# Reshaping a minibinder against a Pseudomonas carbohydrate-binding protein

The starting design was a 93-residue minibinder modelled against a Pseudomonas carbohydrate-binding protein. Every structure here was predicted, and every effect comes from a computed assessment of the interface, not a measurement.

Target sequence: MSRNCYLLPLGFVLSAMLPAVADAGATWTYLYLEANFRCDNGVTAQGYSVYAVGNVPELGNWDTEKAVLLGSAAYPSWSGKIKFTKAKPGDVIEWKCIIRNEKPPYDVKTWQSGPDNQVTMTFSASLQTTGQF

Starting design: QEPAGVLEIEISTSGRARFRLRNPRVLRRSRRDFRRLARREARRLAPGLSPREFLRSLTRASAHAEPGGFLAAFLNENPELADYEVRYRVVDD

The two are predicted to dock like this:
């Protein structure tokens, strides 16, 4: 019981002496930034799907060929959860909905009109960001 | 069910910072230990943030029983402390 509560901020330098041993015996739990993306009114012809494209690597850095395919289970709303490993809380991600052919991926039919959608990243299981056609 | 043990937190790319906290709900009930942590860490982790503000954010985060909820709440209020890889584990002391 005397082992159970050690708040050792300065002692963390000493804890660094044993990180390999501690890592070998325990499983790390990771916190990820993620958001639920939704594009509404995504009416598509055969062969076309709705994708999210935006200003971060996970959204293709505005390269529509690297955009993220969204799911059509609630057609004509398209949605998907996207994880961000290159972002921090407080970062603002800019993105748009596009309708694009699956093959070839350079065949973009439609861009969402108007200004870019934005989402401010925070650790939340329910973070939602929405665009529409 | 409250987890037992020490919560170890690692923030990997802004410089390695490790907290060792007993179960956040138990730690909150031991306010002396919580205040001690806040005083020691405020200058190191949040150089633009007063120890009082740091303590308040830790106190708010400690309302979360789950270690992940604690860490998420804390980093949402202190985004400058977060980085690209945030992880935790419960270790048995």
């Amino acid at each position: 019981m005397s082992r159970n509560c050690y708040l050792l901020p300065l002692g963390f330098v000493l804890s660094a002496m044993l990180p390999a041993v501690a890592d070998a015996g325990a499983t790390w739990t990771y916190l990820y930034l993620e958001a639920n993306f939704r594009c509404d009114n995504g009416v598509t012809a055969q062969g076309y799907s709705v994708y999210a494209v935006g200003n971060v690597p996970e959204l293709g850095n505005w390269d529509t060929e690297k955009a993220v395919l969204l799911g059509s289970a609630a057609y004509p709303s398209w949605s998907g959860k996207i994880k961000f490993t290159k972002a921090k809380p407080g970062d603002v991600i800019e993105w748009k909905c596009i309708i694009r052919n699956e093959k070839p991926p350079y065949d973009v039919k439609t861009w969402q009109s108007g200004p870019d959608n934005q989402v401010t990243m925070t650790f939340s299981a329910s973070l939602q960001t929405t665009g529409q056609f | 069910q409250e987890p037992a043990g020490v919560l170890e937190i690692e923030i990997s790319t802004s410089g390695r910072a490790r907290f060792r906290l007993r179960n956040p709900r138990v730690l909150r009930r031991s306010r002396r230990d919580f205040r001690r942590l806040a005083r020691r860490e405020a200058r190191r982790l949040a150089p633009g943030l007063s120890p009082r503000e740091f303590l308040r954010s830790l106190t708010r985060a400690s309302a979360h029983a789950e270690p992940g909820g604690f860490l998420a709440a804390f980093l949402n209020e202190n985004p400058e402390l977060a980085d690209y890889e945030v992880r935790y584990r419960v270790v048995d002391d």

The binder's third strand paired with a target strand, Val86 and Tyr88 forming backbone hydrogen bonds with target Leu31 and Thr29. Binder Glu8, Glu10, Arg87 and Arg89 gathered around target Trp28, while the third helix rested on target Leu31, Thr122 and Phe123. Below, residues belong to the binder unless marked as the target's.

## Trial 1: glutamate 85 to alanine, arginine 89 to glutamate

This pair greatly weakened predicted affinity. On the third strand, Glu85 had hydrogen-bonded to target Tyr30, and Arg89 had lain against target Trp28. The variant could not be placed reliably. Alanine cannot form that bond, and glutamate suits an aromatic face less than arginine does, so either change could be responsible.

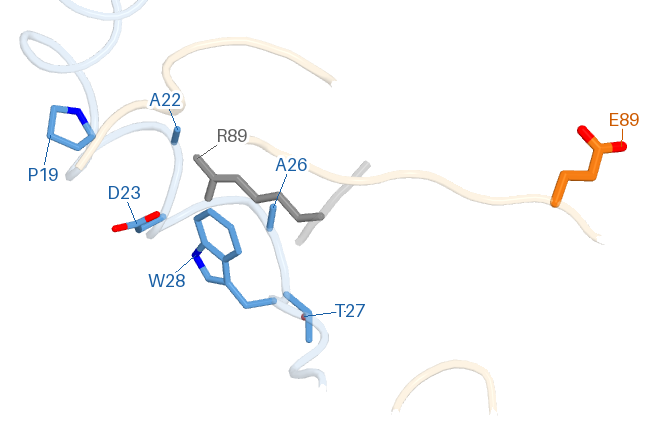
Arginine 89 (gray) to glutamate (orange), overlaid on the earlier pose near target Ala26 and Trp28 (blue). Here and below, any dashes link polar atoms that lie close in one sampled model; the text counts only contacts that most of the models share.

## Trial 2: arginine 22 to histidine, glutamate 41 to arginine, alanine 72 to valine

In this variant, modelled recognition was far poorer. Loop residue Arg22 had touched target Cys5, helical Ala72 had met target Phe123, and Glu41 had no lasting contact. Valine may have crowded the aromatic ring, but no dependable pose emerged to show it.

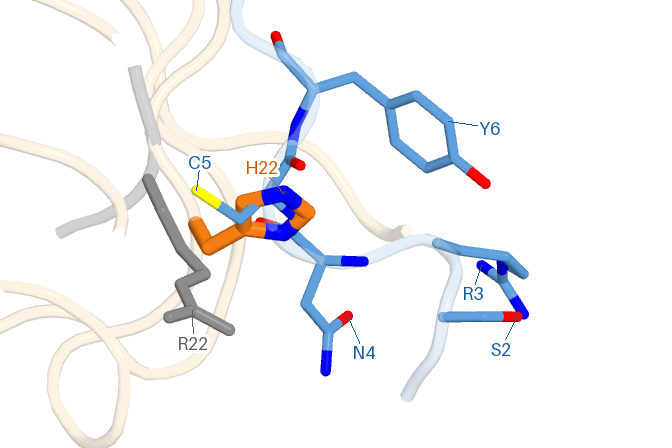
Arginine 22 to histidine, overlaid on the earlier pose near target Cys5.

## Trial 3: valine 86 to threonine, aspartate 92 to glutamate

Relative to the start, these changes raised predicted affinity, and the variant became the current lead. Threonine, branched like valine but more polar, kept the backbone bond and packing with target Leu31. Loop position 92 stayed free. The binder sat differently, though these contacts do not explain the gain.

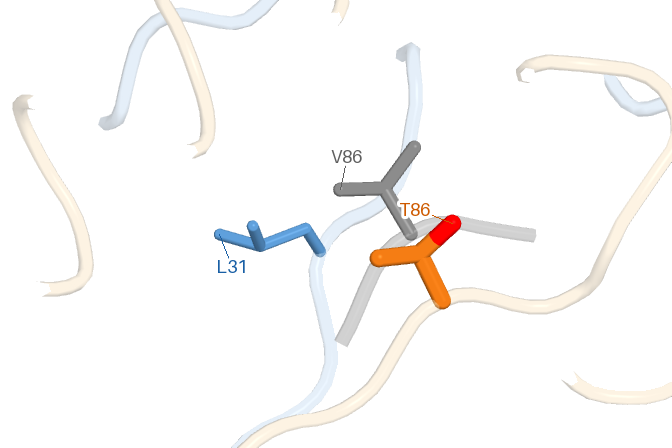
Valine 86 to threonine, beside target Leu31.

## Trial 4: leucine 71 to phenylalanine, leucine 75 to isoleucine, arginine 87 to tyrosine

This set appeared highly detrimental to predicted binding. Both third-helix leucines had contacted target Leu31, while Arg87 had lain against target Trp28 and hydrogen-bonded to target Tyr30. Disturbing helix and strand together may explain why no convincing arrangement remained.

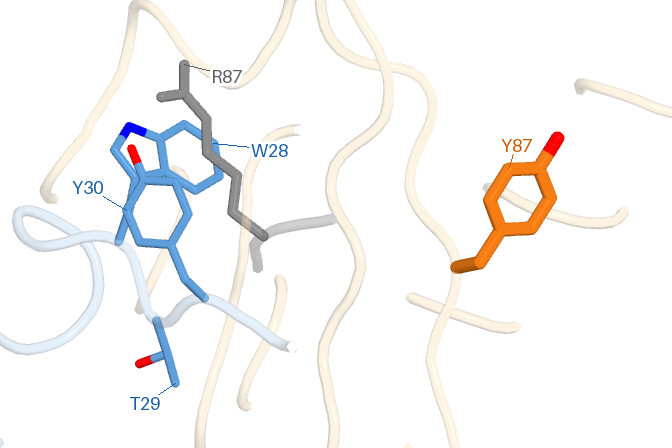
Arginine 87 to tyrosine, overlaid on the earlier pose near target Trp28 and Tyr30.

## Trial 5: arginine 87 to glutamate, arginine 89 to phenylalanine

The binder bearing this pair was predicted to fall far short of the current lead. Both arginines had flanked target Trp28, and without them placement became uncertain. Their flat, positive ends may suit the electron-rich ring.

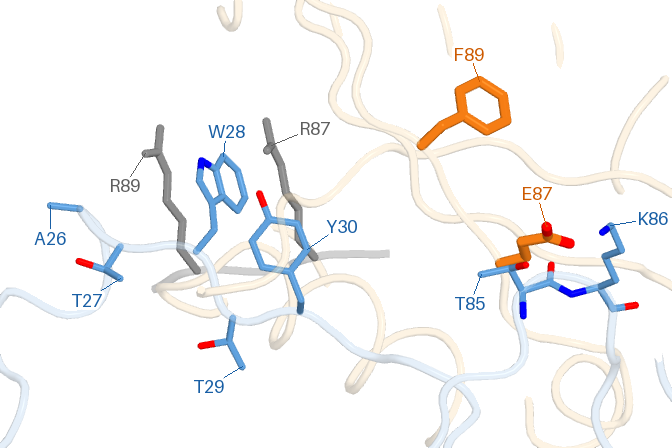
Arginine 87 to glutamate and arginine 89 to phenylalanine, overlaid on the earlier pose near target Trp28 and Tyr30.

## Trial 6: tyrosine 88 to arginine, valine 91 to aspartate

These changes sharply weakened computed affinity. Tyr88 had covered target Thr29 and Leu31, whereas Val91 had no regular partner. The variant lacked a trustworthy pose, perhaps because charge replaced a packing ring, or because aspartate favors strands less than valine does.

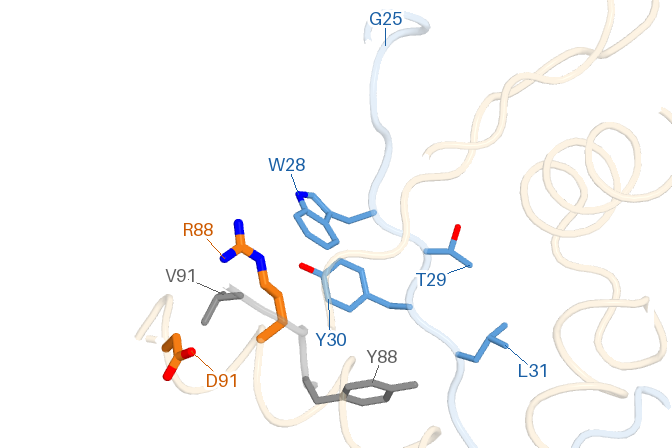
Tyrosine 88 to arginine and valine 91 to aspartate, overlaid on the earlier pose near target Thr29 and Leu31.

## Trial 7: glutamate 66 to aspartate, leucine 71 to isoleucine

Predicted recognition was better in this variant, and both changes were kept. Loop position 66 remained outside the interface, and Ile71 still met target Leu31 in a shifted pose. Isoleucine's branching may fit there better, although its effect was not isolated.

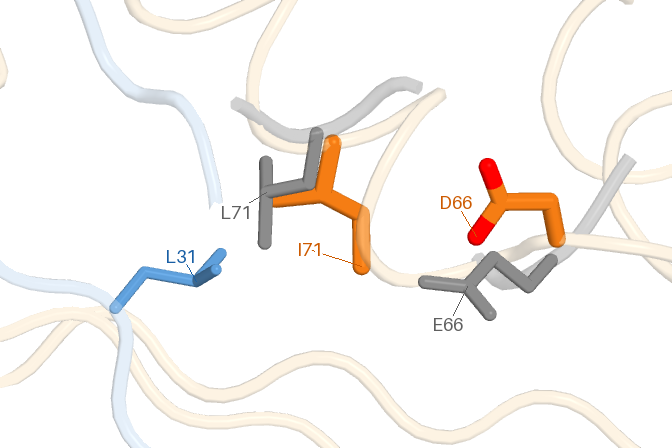
Glutamate 66 to aspartate and leucine 71 to isoleucine, superimposed in the new pose with target Leu31.

## Trial 8: isoleucine 9 to leucine, phenylalanine 19 to methionine, arginine 22 to glutamate

Against the current lead, this trio raised predicted affinity and was carried forward. Position 9 still grazed target Trp28, second-strand position 19 lost its packing with target Leu8 and Phe12, and Glu22 brushed target Cys5 and Ser15. As the binder shifted, Leu55 reached target Leu10 and Glu80 formed a salt bridge with target Lys88, possibly outweighing contacts lost by Glu10 and Arg89.

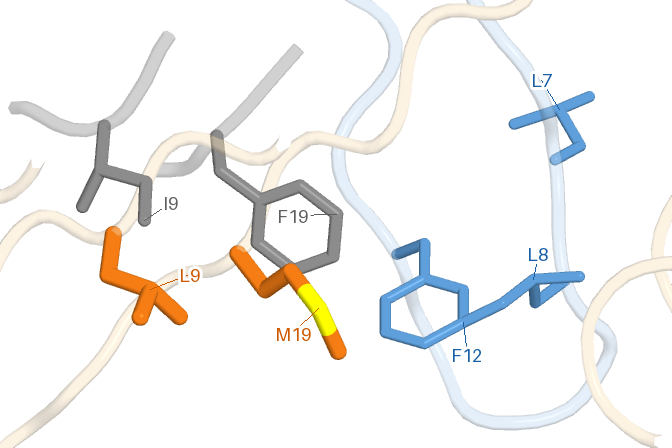
Isoleucine 9 to leucine and phenylalanine 19 to methionine, with target Leu8 and Phe12.

## Trial 9: arginine 20 to alanine, asparagine 23 to histidine, isoleucine 71 to valine

The combination appeared very harmful to modelled binding. Ala20 and Val71 still touched target Cys5 and Leu31, respectively, and position 23 stayed free. Glu8 gained a salt bridge with target Arg3, but Glu80 lost its own and Arg87 approached that same target arginine, suggesting an electrostatic cost.

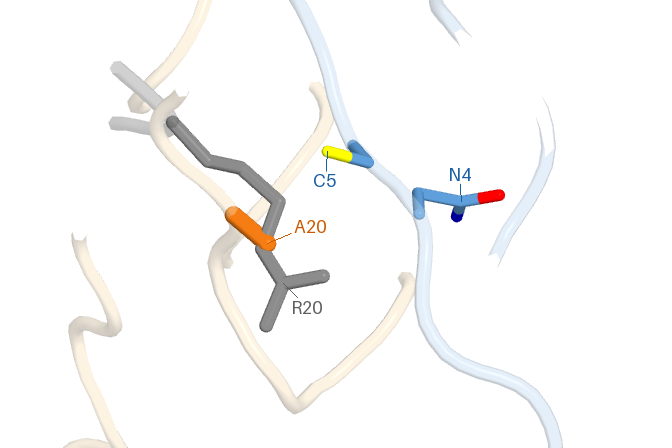
Arginine 20 to alanine, superimposed in the new pose near target Asn4 and Cys5.

## Trial 10: leucine 9 to isoleucine, methionine 19 to phenylalanine

The binder bearing these reversions underperformed the current lead in the prediction. Position 9 still skimmed target Trp28, and Phe19 did not regain its former packing. The pose moved, but the contacts leave the decline unexplained.

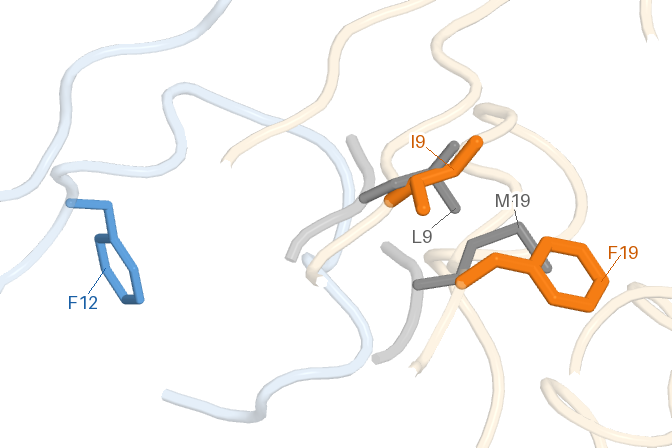
Leucine 9 to isoleucine and methionine 19 to phenylalanine, with target Phe12.

## Trial 11: methionine 19 to alanine, arginine 20 to histidine, threonine 86 to isoleucine

Together these weakened predicted affinity. Ala19 grazed target Tyr6, and Ile86 preserved the contacts with target Leu31. His20 only brushed target Cys5, where arginine had packed, and Leu55 left target Leu10. Those losses may have outweighed Arg89's renewed contact with target Ala26.

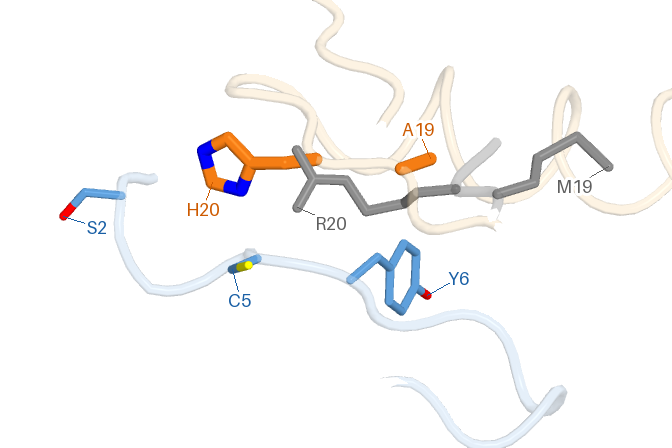
Methionine 19 to alanine and arginine 20 to histidine, superimposed in the new pose near target Cys5 and Tyr6.

## Trial 12: proline 24 to aspartate, proline 79 to tryptophan

In this variant, computed recognition was much poorer. First-helix position 24 stayed free, and fourth-helix Trp79 still met target Pro89. However, Glu80 and Asp83 lost their salt bridges to target Lys88, and Leu55 left target Leu10. Replacing a compact, rigid proline may have unsettled the fourth helix.

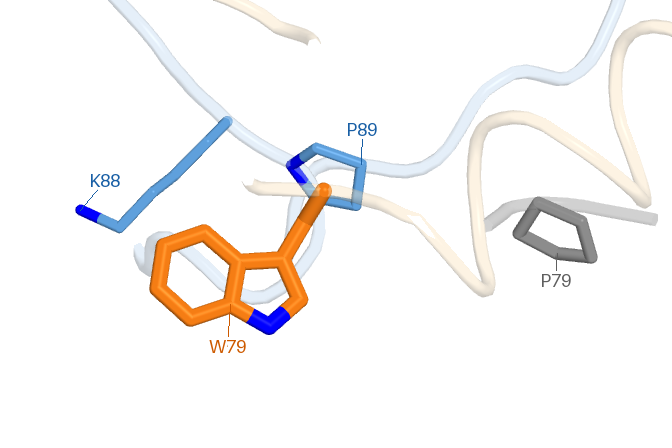
Proline 79 to tryptophan, superimposed in the new pose near target Lys88 and Pro89.

## Trial 13: phenylalanine 34 to tyrosine, threonine 86 to tyrosine, tyrosine 88 to phenylalanine

With the current lead as baseline, these changes lowered predicted affinity steeply. First-helix Phe34 had touched target Tyr6, while positions 86 and 88 had paired with the target strand. No reliable pose remained. Valine, threonine and isoleucine had all preserved pairing at 86, so tyrosine may have been too bulky.

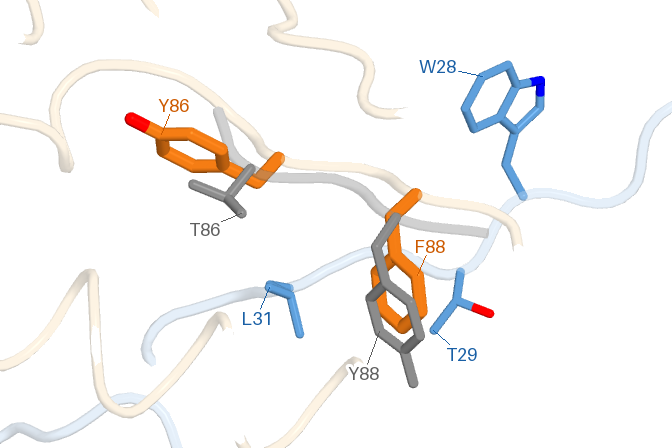
Threonine 86 to tyrosine and tyrosine 88 to phenylalanine, near target Thr29 and Leu31.

## Trial 14: glutamate 22 to lysine, proline 24 to methionine, proline 79 to tyrosine

This set appeared strongly detrimental to computed binding. Position 22 lost its light contacts, Met24 made no lasting ones, and Tyr79 failed to hold target Pro89. Leu55, Leu75 and Ala82 also lost packing, again suggesting that a large ring at 79 disturbs the fit.

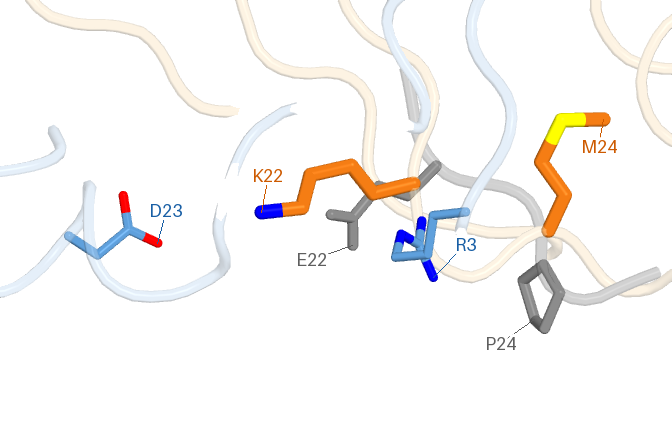
Glutamate 22 to lysine and proline 24 to methionine, superimposed in the new pose with target Arg3 and Asp23.

## Trial 15: leucine 9 to isoleucine, asparagine 23 to aspartate

This binder was predicted to outperform the current lead, and replaced it. Ile9 only grazed target Trp28, and loop residue Asp23 had no stable partner, so the benefit was probably indirect. In the shifted pose, Glu10 regained target Trp28 and Arg89 hydrogen-bonded to the backbone of target Ala26, although the Leu55 packing and Glu80 salt bridge disappeared.

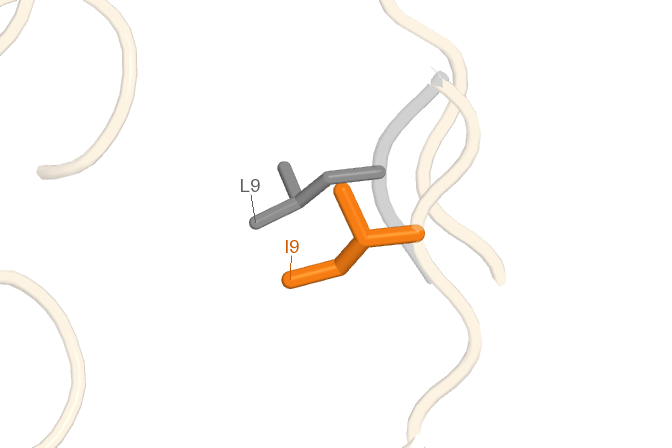
Leucine 9 to isoleucine, with no target residue near enough to draw.

## Trial 16: alanine 72 to threonine, asparagine 76 to lysine, alanine 82 to glycine

These helix changes greatly weakened expected affinity. Thr72 still met target Phe123. Asn76 had hydrogen-bonded to target Thr122 and the backbone of target Phe123, whereas the longer lysine made neither bond. Gly82, lacking alanine's methyl group, lost packing with target Lys88 and Phe123. Either loss could have mattered.

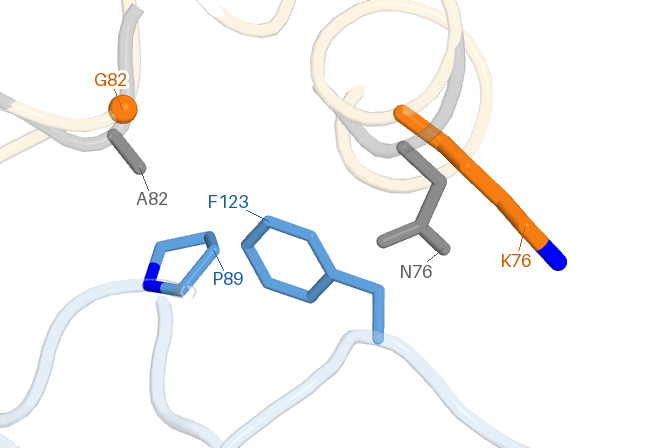
Asparagine 76 to lysine and alanine 82 to glycine, superimposed in the new pose near target Pro89 and Phe123.

## Trial 17: glutamate 8 to leucine, proline 79 to tryptophan, arginine 87 to asparagine

Modelled recognition was far poorer in this variant. Glu8 and Arg87 had bordered target Trp28, and Pro79 had met target Pro89. No clear placement emerged, but asparagine was probably too short to span target Trp28 and Tyr30 as arginine had.

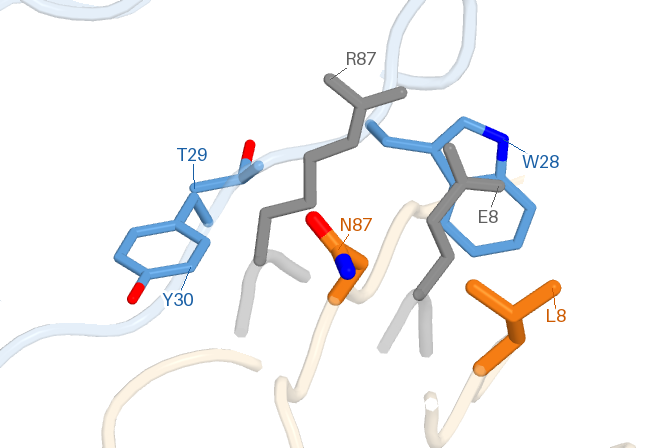
Glutamate 8 to leucine and arginine 87 to asparagine, near target Trp28 and Tyr30.

## Trial 18: alanine 72 to isoleucine, alanine 82 to isoleucine, glutamate 92 to arginine

Compared with the current lead, this trio lowered predicted affinity drastically. Ile72 and Ile82 reached target Leu31 and Leu33, respectively, and Arg92 brushed target Val21 and Ala22. Yet Asn76 lost packing with target Thr122, and Asp83 its salt bridge to target Lys88. The added bulk may have displaced the helices.

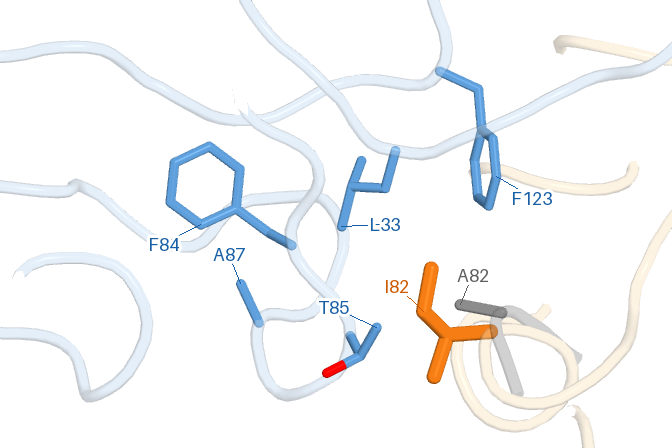
Alanine 82 to isoleucine, superimposed in the new pose near target Leu33 and Phe123.

## The resulting design

The best design came from trial 15 and was predicted to be far better than the start. Its accumulated changes were Met19, Glu22, Asp23, Asp66, Ile71, Thr86 and Glu92.

Final sequence: QEPAGVLEIEISTSGRARMRLEDPRVLRRSRRDFRRLARREARRLAPGLSPREFLRSLTRASAHADPGGFIAAFLNENPELADYETRYRVVED

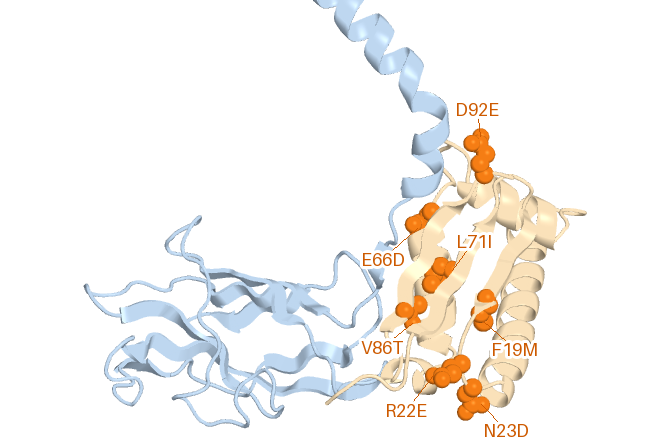
The final complex, with the target pale blue, the binder pale orange and changed side chains as orange spheres.

## What this target wants

The predictions favored a strand paired with target Thr29 and Leu31, carrying a compact, branched residue at 86 and tyrosine at 88. Around target Trp28 and Tyr30, they favored arginines at 87 and 89, supported by glutamates at 8, 10 and 85.

On the helices, they favored aliphatic Ile71 and Leu75 against target Leu31, small alanines at 72 and 82 beside target Phe123, and hydrogen-bonding Asn76. Pro79 against target Pro89 and acidic Asp83 opposite target Lys88 completed the surface.

Because changes always came in groups, each preference is an inference. Still, the predictions argued against replacing the strand arginines or Asn76, enlarging position 72, resizing position 82, or putting large rings at 79 or 86.